Scientist: The target is a hemerythrin-like domain-containing protein from Rhodocyclales: MDSTHREFVDQAVAVGKASDTEFPALFAALVEHTRQHFEHENELMRTYDFPARAEHEHEHQRILDEMDHLAQRVANGRIGMARAYVEGVPIWFANHLATMDTDLAAYLKRQRG

The starting antibody Fv is: VH: EVQLVESGPSLVKPSQTLSLTCSVTGDSITKGYWNWIRKFPGNKLEFMGYIKEFGSTFYKPSLKSRISITRDTSKNQYFLQLNSVTAEDTATYYCARSNSRFILLWGAFDYWGQGTSVTVSS VL: DIQMTQTTSSLSASLGDGITISCRASQDIHKFLNWYQQKPDGTVKLLIYYSQFLYSGVPSRFSGSGSGTDYSLTISNLEQEDIATYFCQQRLQLPWTFGGGTKLEIK

Folding the sequences together gives this model.
């Protein structure tokens, strides 16, 4: 898992501990932080012509689309689904996406060496 | 409306290859995850594997040496091949779509075919 | 593989009753649990995902709860159409695994 995805997971865990009063602002910050980090990673993949770039960018867009939909619910006062999301995301990443993130990191290290 | 329909032989001899087709309407098999699940006599369900939107596959480890899941995107169909069958492969076989758009729904089988009964017997 | 156990293989209940179906995982599955309904004609539908959320079109008399290793499906105000077998499924780790099913009959 690269540093962008690790930071996403760590921030999601922290947001999951937030009070109901704090949650909307912390979730909005998570969305914006995630968007910025995914754009940086997408630029790296383009710069180094990463072979699995299309699949990684599709994964990034899927996550951002989900977060945008949840942000709309949060803005309307419905935080339950967003709370379940930030609770589940660290577990999901631990079990499902590690191989792709590891492939990108290994590829980038090979390009530097 | 998404619909999945299984087709193939209802009787297969031991040591032969079981070949099944899932025909999909109402959605493109180039999106999401397309699964095979079977139900044994006695009601035990077993997830067998999937093919997903970029053509990559996952197979249950105990089946990996005998199973192949492929697709024909022009016909919107995907296929199961199970080699070297025995009587223990007698089951009702289902194709099913699993959702890949929402992490909390990921891996849930939201559309199922009606199932096709397959008996392995000489 | 994660083992899923539904210790009750069948239940009988009357129309209008409430019932609860239990499911236990061999390890913590962190609410990554789904419930399915298989009608006598063989059709299968998703009812509940992530332990608690109703799938689109599922009546509100269905509800799910649980965490860790212990999960439940509750059906209130039973109707004739609820005659079915109910399966839990974990989706924490591949391969996905199912409980043995609980058959509901209306007496």
């Amino acid at each position: 898992m690269d540093s962008t995805h690790r930071e996403f997971v760590d921030q999601a865990v922290a947001v999951g501990k937030a009070s109901d009063t704090e949650f909307p602002a912390l979730f909005a910050a998570l969305v914006e932080h995630t968007r910025q980090h995914f754009e940086h990673e997408n630029e790296l993949m383009r710069t180094y012509d990463f072979p699995a770039r299309a699949e990684h960018e599709h994964e990034h867009q899927r996550i951002l689309d989900e977060m945008d939909h949840l942000a709309q619910r949060v803005a309307n006062g419905r935080i339950g689904m967003a709370r379940a999301y930030v609770e589940g995301v660290p577990i999901w990443f631990a079990n499902h996406l590690a191989t792709m993130d590891t492939d990108l990191a290994a590829y980038l290290k090979r390009q530097r060496g | 409306e998404v619909q999945l329909v299984e087709s193939g032989p209802s009787l297969v001899k031991p040591s032969q290859t079981l070949s099944l087709t899932c025909s999909v309407t109402g959605d493109s098999i180039t999106k999401g995850y397309w699964n095979w699940i079977r139900k044994f006599p006695g009601n035990k369900l077993e997830f067998m594997g999937y093919i997903k939107e970029f053509g990559s596959t996952f197979y249950k480890p105990s089946l990996k040496s005998r199973i192949s899941i492929t697709r024909d995107t022009s016909k919107n169909q995907y296929f199961l091949q199970l080699n070297s069958v025995t009587a223990e492969d007698t089951a009702t076989y289902y194709c099913a779509r699993s959702n890949s758009r929402f992490i909390l729904l990921w891996g849930a089988f939201d559309y199922w075919g009606q199932g096709t009964s397959v008996t392995v017997s000489s | 593989d994660i083992q899923m156990t539904q210790t009750t293989s069948s239940l009988s209940a009357s129309l209008g009753d409430g019932i609860t179906i239990s499911c236990r995982a061999s390890q913590d599955i962190h609410k990554f649990l789904n419930w399915y309904q298989q009608k006598p004609d063989g059709t299968v539908k998703l009812l509940i995902y992530y332990s608690q959320f109703l799938y689109s079109g599922v009546p509100s008399r269905f509800s799910g709860s649980g965490s860790g290793t212990d999960y439940s499906l509750t059906i209130s105000n039973l109707e004739q159409e609820d005659i079915a077998t109910y399966f839990c499924q974990q989706r924490l780790q591949l391969p996905w695994t199912f409980g043995g099913g609980t058959k509901l009959e209306i007496k």

Where do they meet?

Colleague: On target helices carrying a charged stretch (Glu55, Glu59, Arg62, Glu66) and a mostly hydrophobic patch (Ala84, Tyr85, Ile91, Trp92). Antibody residues take H: or L: for heavy or light chain, numbered sequentially along each; target residues have no prefix. All structures and outcomes are computed predictions, and real binding may differ.

Scientist: The first step puts leucine in place of H:Ile103, which contacts Glu66, Tyr85 and Trp92, and phenylalanine in place of both L:Tyr50, which contacts Ala84 and Glu87, and L:Trp96, which grazes His96. Better or worse binding?

Colleague: Far worse, by prediction, with no reliable placement on the target. Phenylalanine lacks tyrosine's hydroxyl for hydrogen bonding to Glu87, which may contribute.

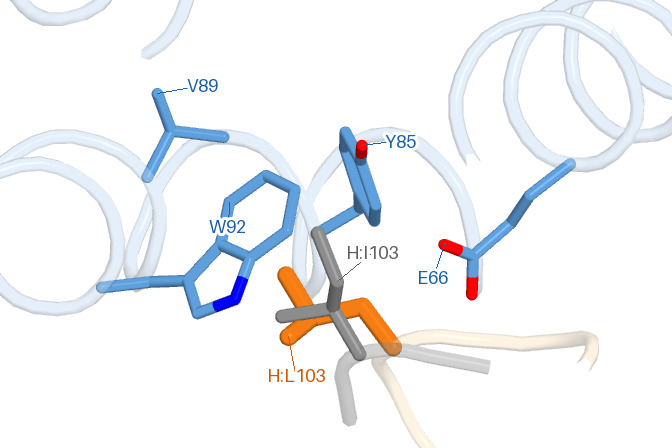
Leucine (orange) in place of H:Ile103 (gray), with target Glu66, Tyr85 and Trp92 (blue). Each close-up shows one of several predicted models, with close polar atoms joined by dashes; a bond that most other predictions lack is treated as absent in the text.

Scientist: Take asparagine in place of H:Trp106, valine in place of L:His30 and serine in place of L:Leu92. The originals rest against Trp92 and His96, Ile91, and Asn95, respectively. How does affinity change?

Colleague: It is predicted to fall sharply. The complex is uncertain, but the smaller side chains may give up packing without compensation.

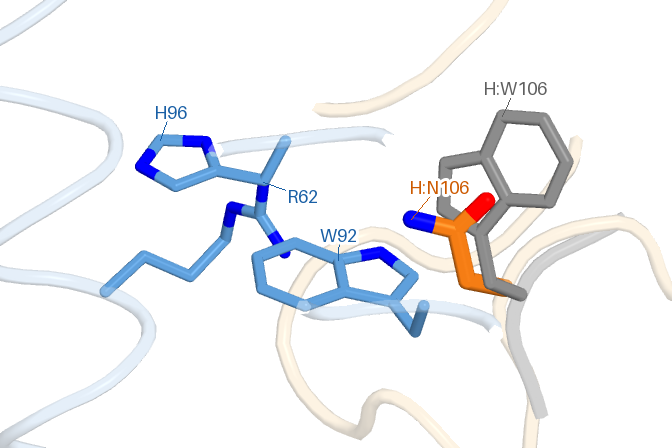
Asparagine in place of H:Trp106, with target Arg62, Trp92 and His96.

Scientist: True or false: binding benefits from leucine in place of H:Ile103, lysine in place of L:Tyr50, and methionine in place of L:Phe32, which covers Gly88 and Ile91.

Colleague: False; predicted binding weakens. No dependable structure emerges, though flexible chains may cover this surface less well than rings.

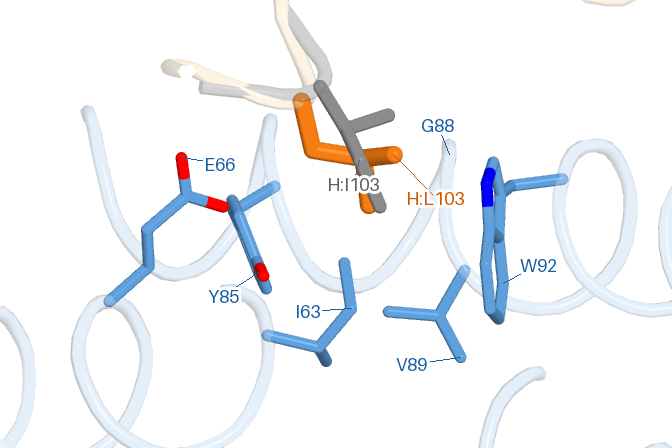
Leucine in place of H:Ile103, with target Glu66, Tyr85, Val89 and Trp92.

Scientist: Next come serine in place of H:Phe102, which contacts Glu66, Leu70, Met81 and Tyr85, proline in place of L:Phe32, and tyrosine in place of L:Phe53, which lies against Met81 and Ala84. Would you anticipate weaker binding?

Colleague: Yes, much weaker binding is expected, with no clear docking. Proline might distort its loop, but its effect isn't isolated.

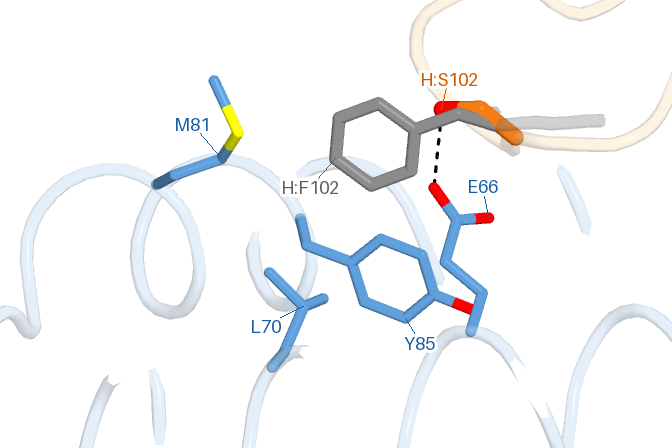
Serine in place of H:Phe102, with target Glu66, Leu70, Met81 and Tyr85.

Scientist: Consider serine in place of H:Phe54, which lies against Glu55; glycine in place of H:Ser100, whose backbone hydrogen-bonds to Arg62; and lysine in place of H:Arg101, which grazes Arg62 and Glu66. Worth keeping?

Colleague: Not especially; predicted binding barely changes, so the parent sequence stays. Glycine keeps the backbone bond, while serine and lysine only brush the target. A backbone bond to Glu66 shifts from H:Phe102 to H:Leu104, perhaps an even trade.

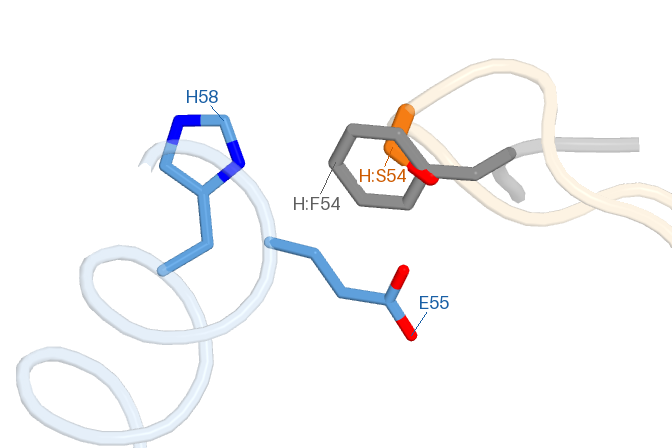
Serine in place of H:Phe54, with target Glu55 and His58.

Scientist: Now arginine in place of L:Tyr50, methionine in place of L:Leu92 and asparagine in place of L:Trp96, at contacts with Ala84, Glu87, Asn95 and, faintly, His96. Better or worse?

Colleague: Much worse in the prediction, with no trustworthy arrangement. Apparently a possible charge partner for Glu87 doesn't offset the losses.

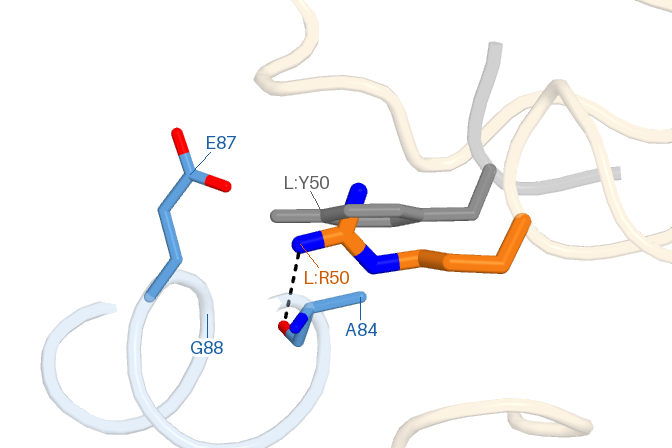
Arginine in place of L:Tyr50, with target Ala84, Glu87 and Gly88.

Scientist: H:Glu53 hydrogen-bonds to His58 and forms a salt bridge with Arg62. How does affinity respond to isoleucine in its place, threonine in place of L:Phe32 and isoleucine in place of L:Leu92?

Colleague: A steep drop is expected. New contacts are unclear; losing both the charge pair and the ring against Ile91 could explain it.

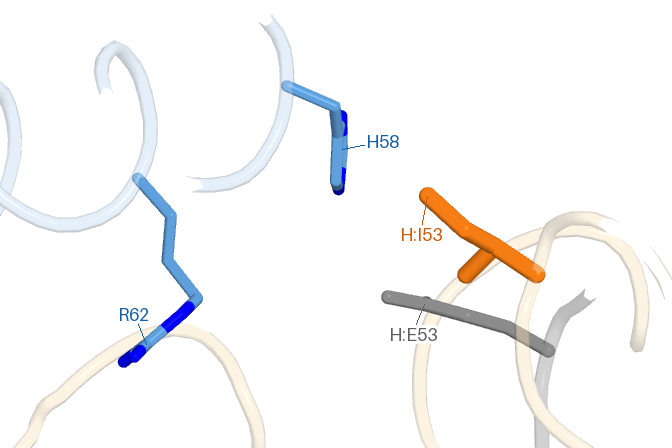
Isoleucine in place of H:Glu53, with target His58 and Arg62.

Scientist: Try arginine in place of both H:Lys52, which pairs with Glu55, and H:Ser56, which lacks steady contact, plus glutamate in place of H:Trp106, against Trp92 and His96. True or false: this favors binding.

Colleague: True, predicted binding improves greatly, and this becomes the parent sequence. H:Glu106 forms a salt bridge with Arg62, and hydrogen-bonds to and leans against Trp92. H:Arg56 takes over Glu55. Together these plausibly outweigh H:Arg52 approaching the like-charged Arg62 and H:Phe102 losing its backbone bond to Glu66.

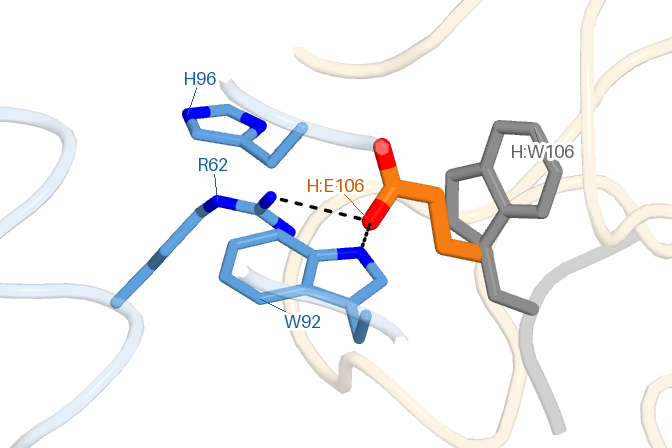
Glutamate in place of H:Trp106, with target Arg62, Trp92 and His96.

Scientist: Next, leucine in place of H:Phe54, now against Ala54, Glu55 and His58; asparagine in place of H:Phe102, against Glu66 and His69; and arginine in place of L:Tyr50, against Ala84. Would you expect weaker binding?

Colleague: Yes, far weaker binding is predicted, without a settled structure. Removing three aromatic rings at once may cost too much packing.

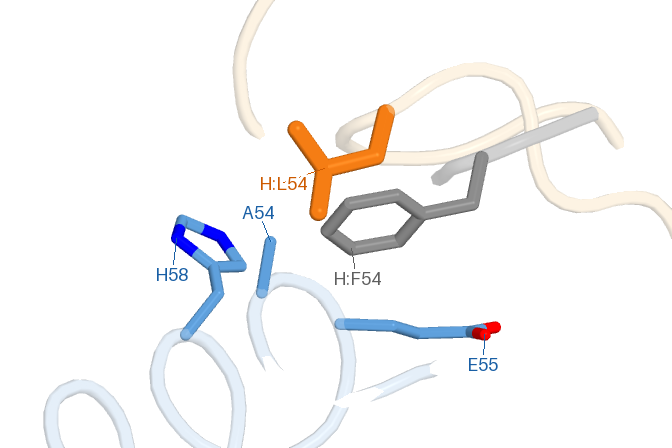
Leucine in place of H:Phe54, with target Ala54, Glu55 and His58.

Scientist: What about tyrosine in place of H:Gly55, which has no steady contact, tryptophan in place of H:Arg56, Glu55's partner, and serine in place of L:Tyr50? Worth adopting?

Colleague: No, modelled binding declines heavily. The geometry is uncertain, but tryptophan cannot keep the salt bridge, and two bulky neighbors may crowd the loop.

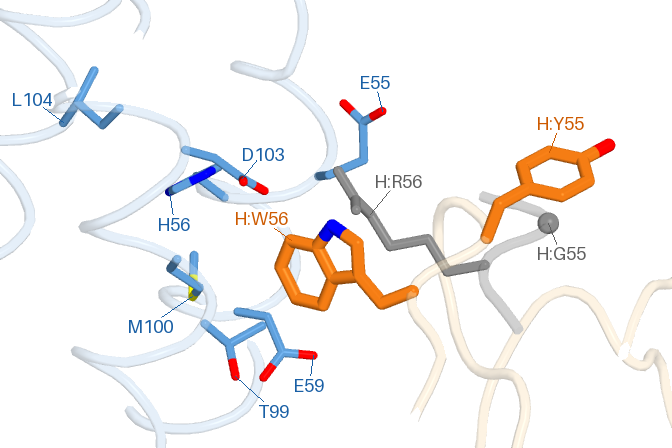
Tryptophan in place of H:Arg56 and tyrosine in place of H:Gly55, with target Glu55, His56 and Glu59.

Scientist: Take valine in place of H:Ile29 and serine in place of H:Lys31, neither in steady contact, with serine in place of H:Phe102, against Glu66 and His69. Better or worse?

Colleague: Better, by prediction, and all three enter the parent sequence. H:Ser102 hydrogen-bonds to Glu66; the others still make no steady contact. A small hydroxyl group may suit that acid, though indirect help from the other changes is possible.

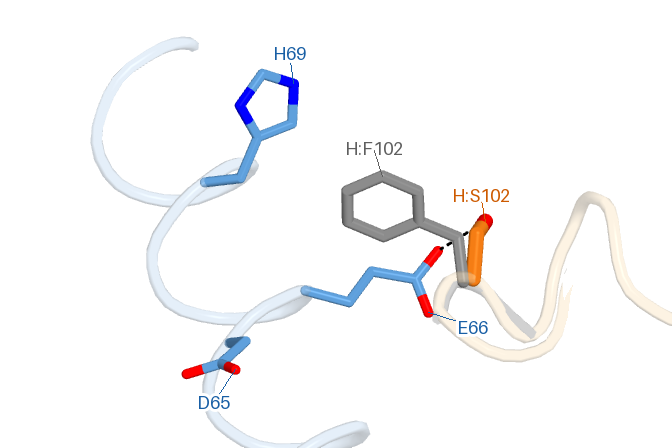
Serine in place of H:Phe102, with target Asp65, Glu66 and His69.

Scientist: Now phenylalanine in place of H:Leu104, against Ala84 and Tyr85; threonine in place of H:Glu106, partner of Arg62 and Trp92; and glutamine in place of L:Leu92, grazing Ile91. What happens to affinity?

Colleague: It is expected to fall a long way. Phenylalanine keeps leucine's contacts, but threonine and glutamine hold nothing steadily. L:Lys31 also loses Glu87, and L:Phe32 loses Ile91. Removing the glutamate's bonds is a likely contributor.

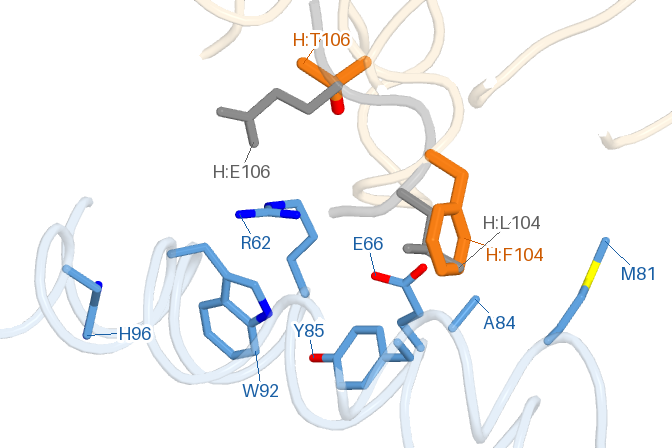
Phenylalanine in place of H:Leu104 and threonine in place of H:Glu106, with target Arg62, Ala84, Tyr85 and Trp92.

Scientist: True or false: binding gains from arginine in place of H:Ser100, bonded to Arg62; aspartate in place of H:Leu104; and leucine in place of L:Arg91, which grazes Trp92.

Colleague: False; predicted binding suffers greatly, leaving no reliable placement. Arginine may repel Arg62, and aspartate would put charge against hydrophobic Ala84 and Tyr85.

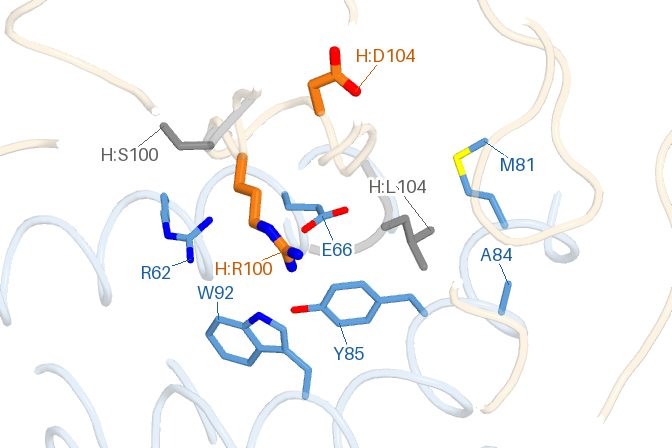
Aspartate in place of H:Leu104 and arginine in place of H:Ser100, overlaid on the parent's pose, with target Arg62, Ala84 and Tyr85.

Scientist: Consider arginine in place of L:Gln52, without steady contact, serine in place of L:Arg91 and valine in place of L:Leu92, which skim Trp92 and Ile91 respectively. Should binding weaken?

Colleague: No, better binding is anticipated, and the changes stay. L:Arg52 brushes Ala84 and Glu87, L:Val92 brushes Ile91 and Asn95, and L:Ser91 has no steady contact. Those contacts explain little, though H:Ile103 now reaches Val89, perhaps reflecting a closer fit.

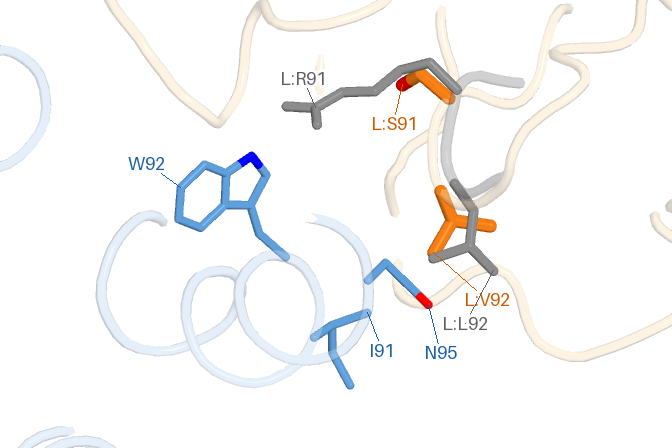
Valine in place of L:Leu92 and serine in place of L:Arg91, with target Ile91, Trp92 and Asn95.

Scientist: Which design is best overall?

Colleague: That one, with a confidently modelled interface and far better predicted binding than the start: VH: EVQLVESGPSLVKPSQTLSLTCSVTGDSVTSGYWNWIRKFPGNKLEFMGYIREFGRTFYKPSLKSRISITRDTSKNQYFLQLNSVTAEDTATYYCARSNSRSILLEGAFDYWGQGTSVTVSS VL: DIQMTQTTSSLSASLGDGITISCRASQDIHKFLNWYQQKPDGTVKLLIYYSRFLYSGVPSRFSGSGSGTDYSLTISNLEQEDIATYFCQQSVQLPWTFGGGTKLEIK

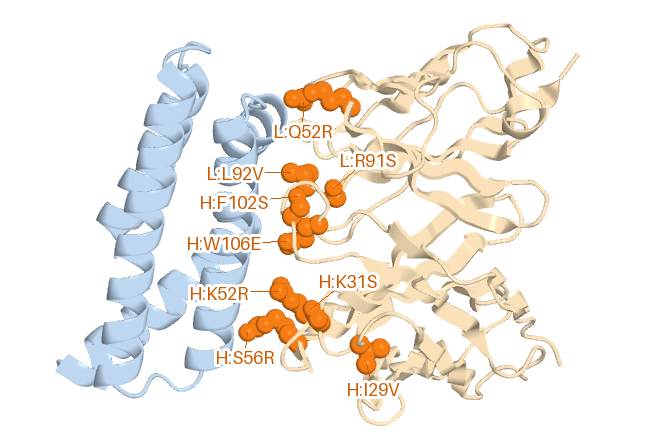
The final complex, with target pale blue, binder pale orange and changed side chains as orange spheres.

Scientist: So what does this target want?

Colleague: Along the charged stretch, the predictions favor complementary partners: acidic H:Glu106 for Arg62 and Trp92, basic H:Arg56 and H:Arg52 for Glu55 and Glu59, and a hydroxyl at H:Ser102 for Glu66. On the hydrophobic patch they favor aliphatic H:Ile103 and H:Leu104 beside aromatic L:Phe32, L:Tyr50 and L:Phe53, with L:Lys31 pairing with Glu87.

They disfavor combinations that remove the rings of L:Phe32 or L:Tyr50, replace H:Glu106 with a small neutral residue, or put acid in place of H:Leu104. Since every change comes in a group, each single-position preference remains an inference.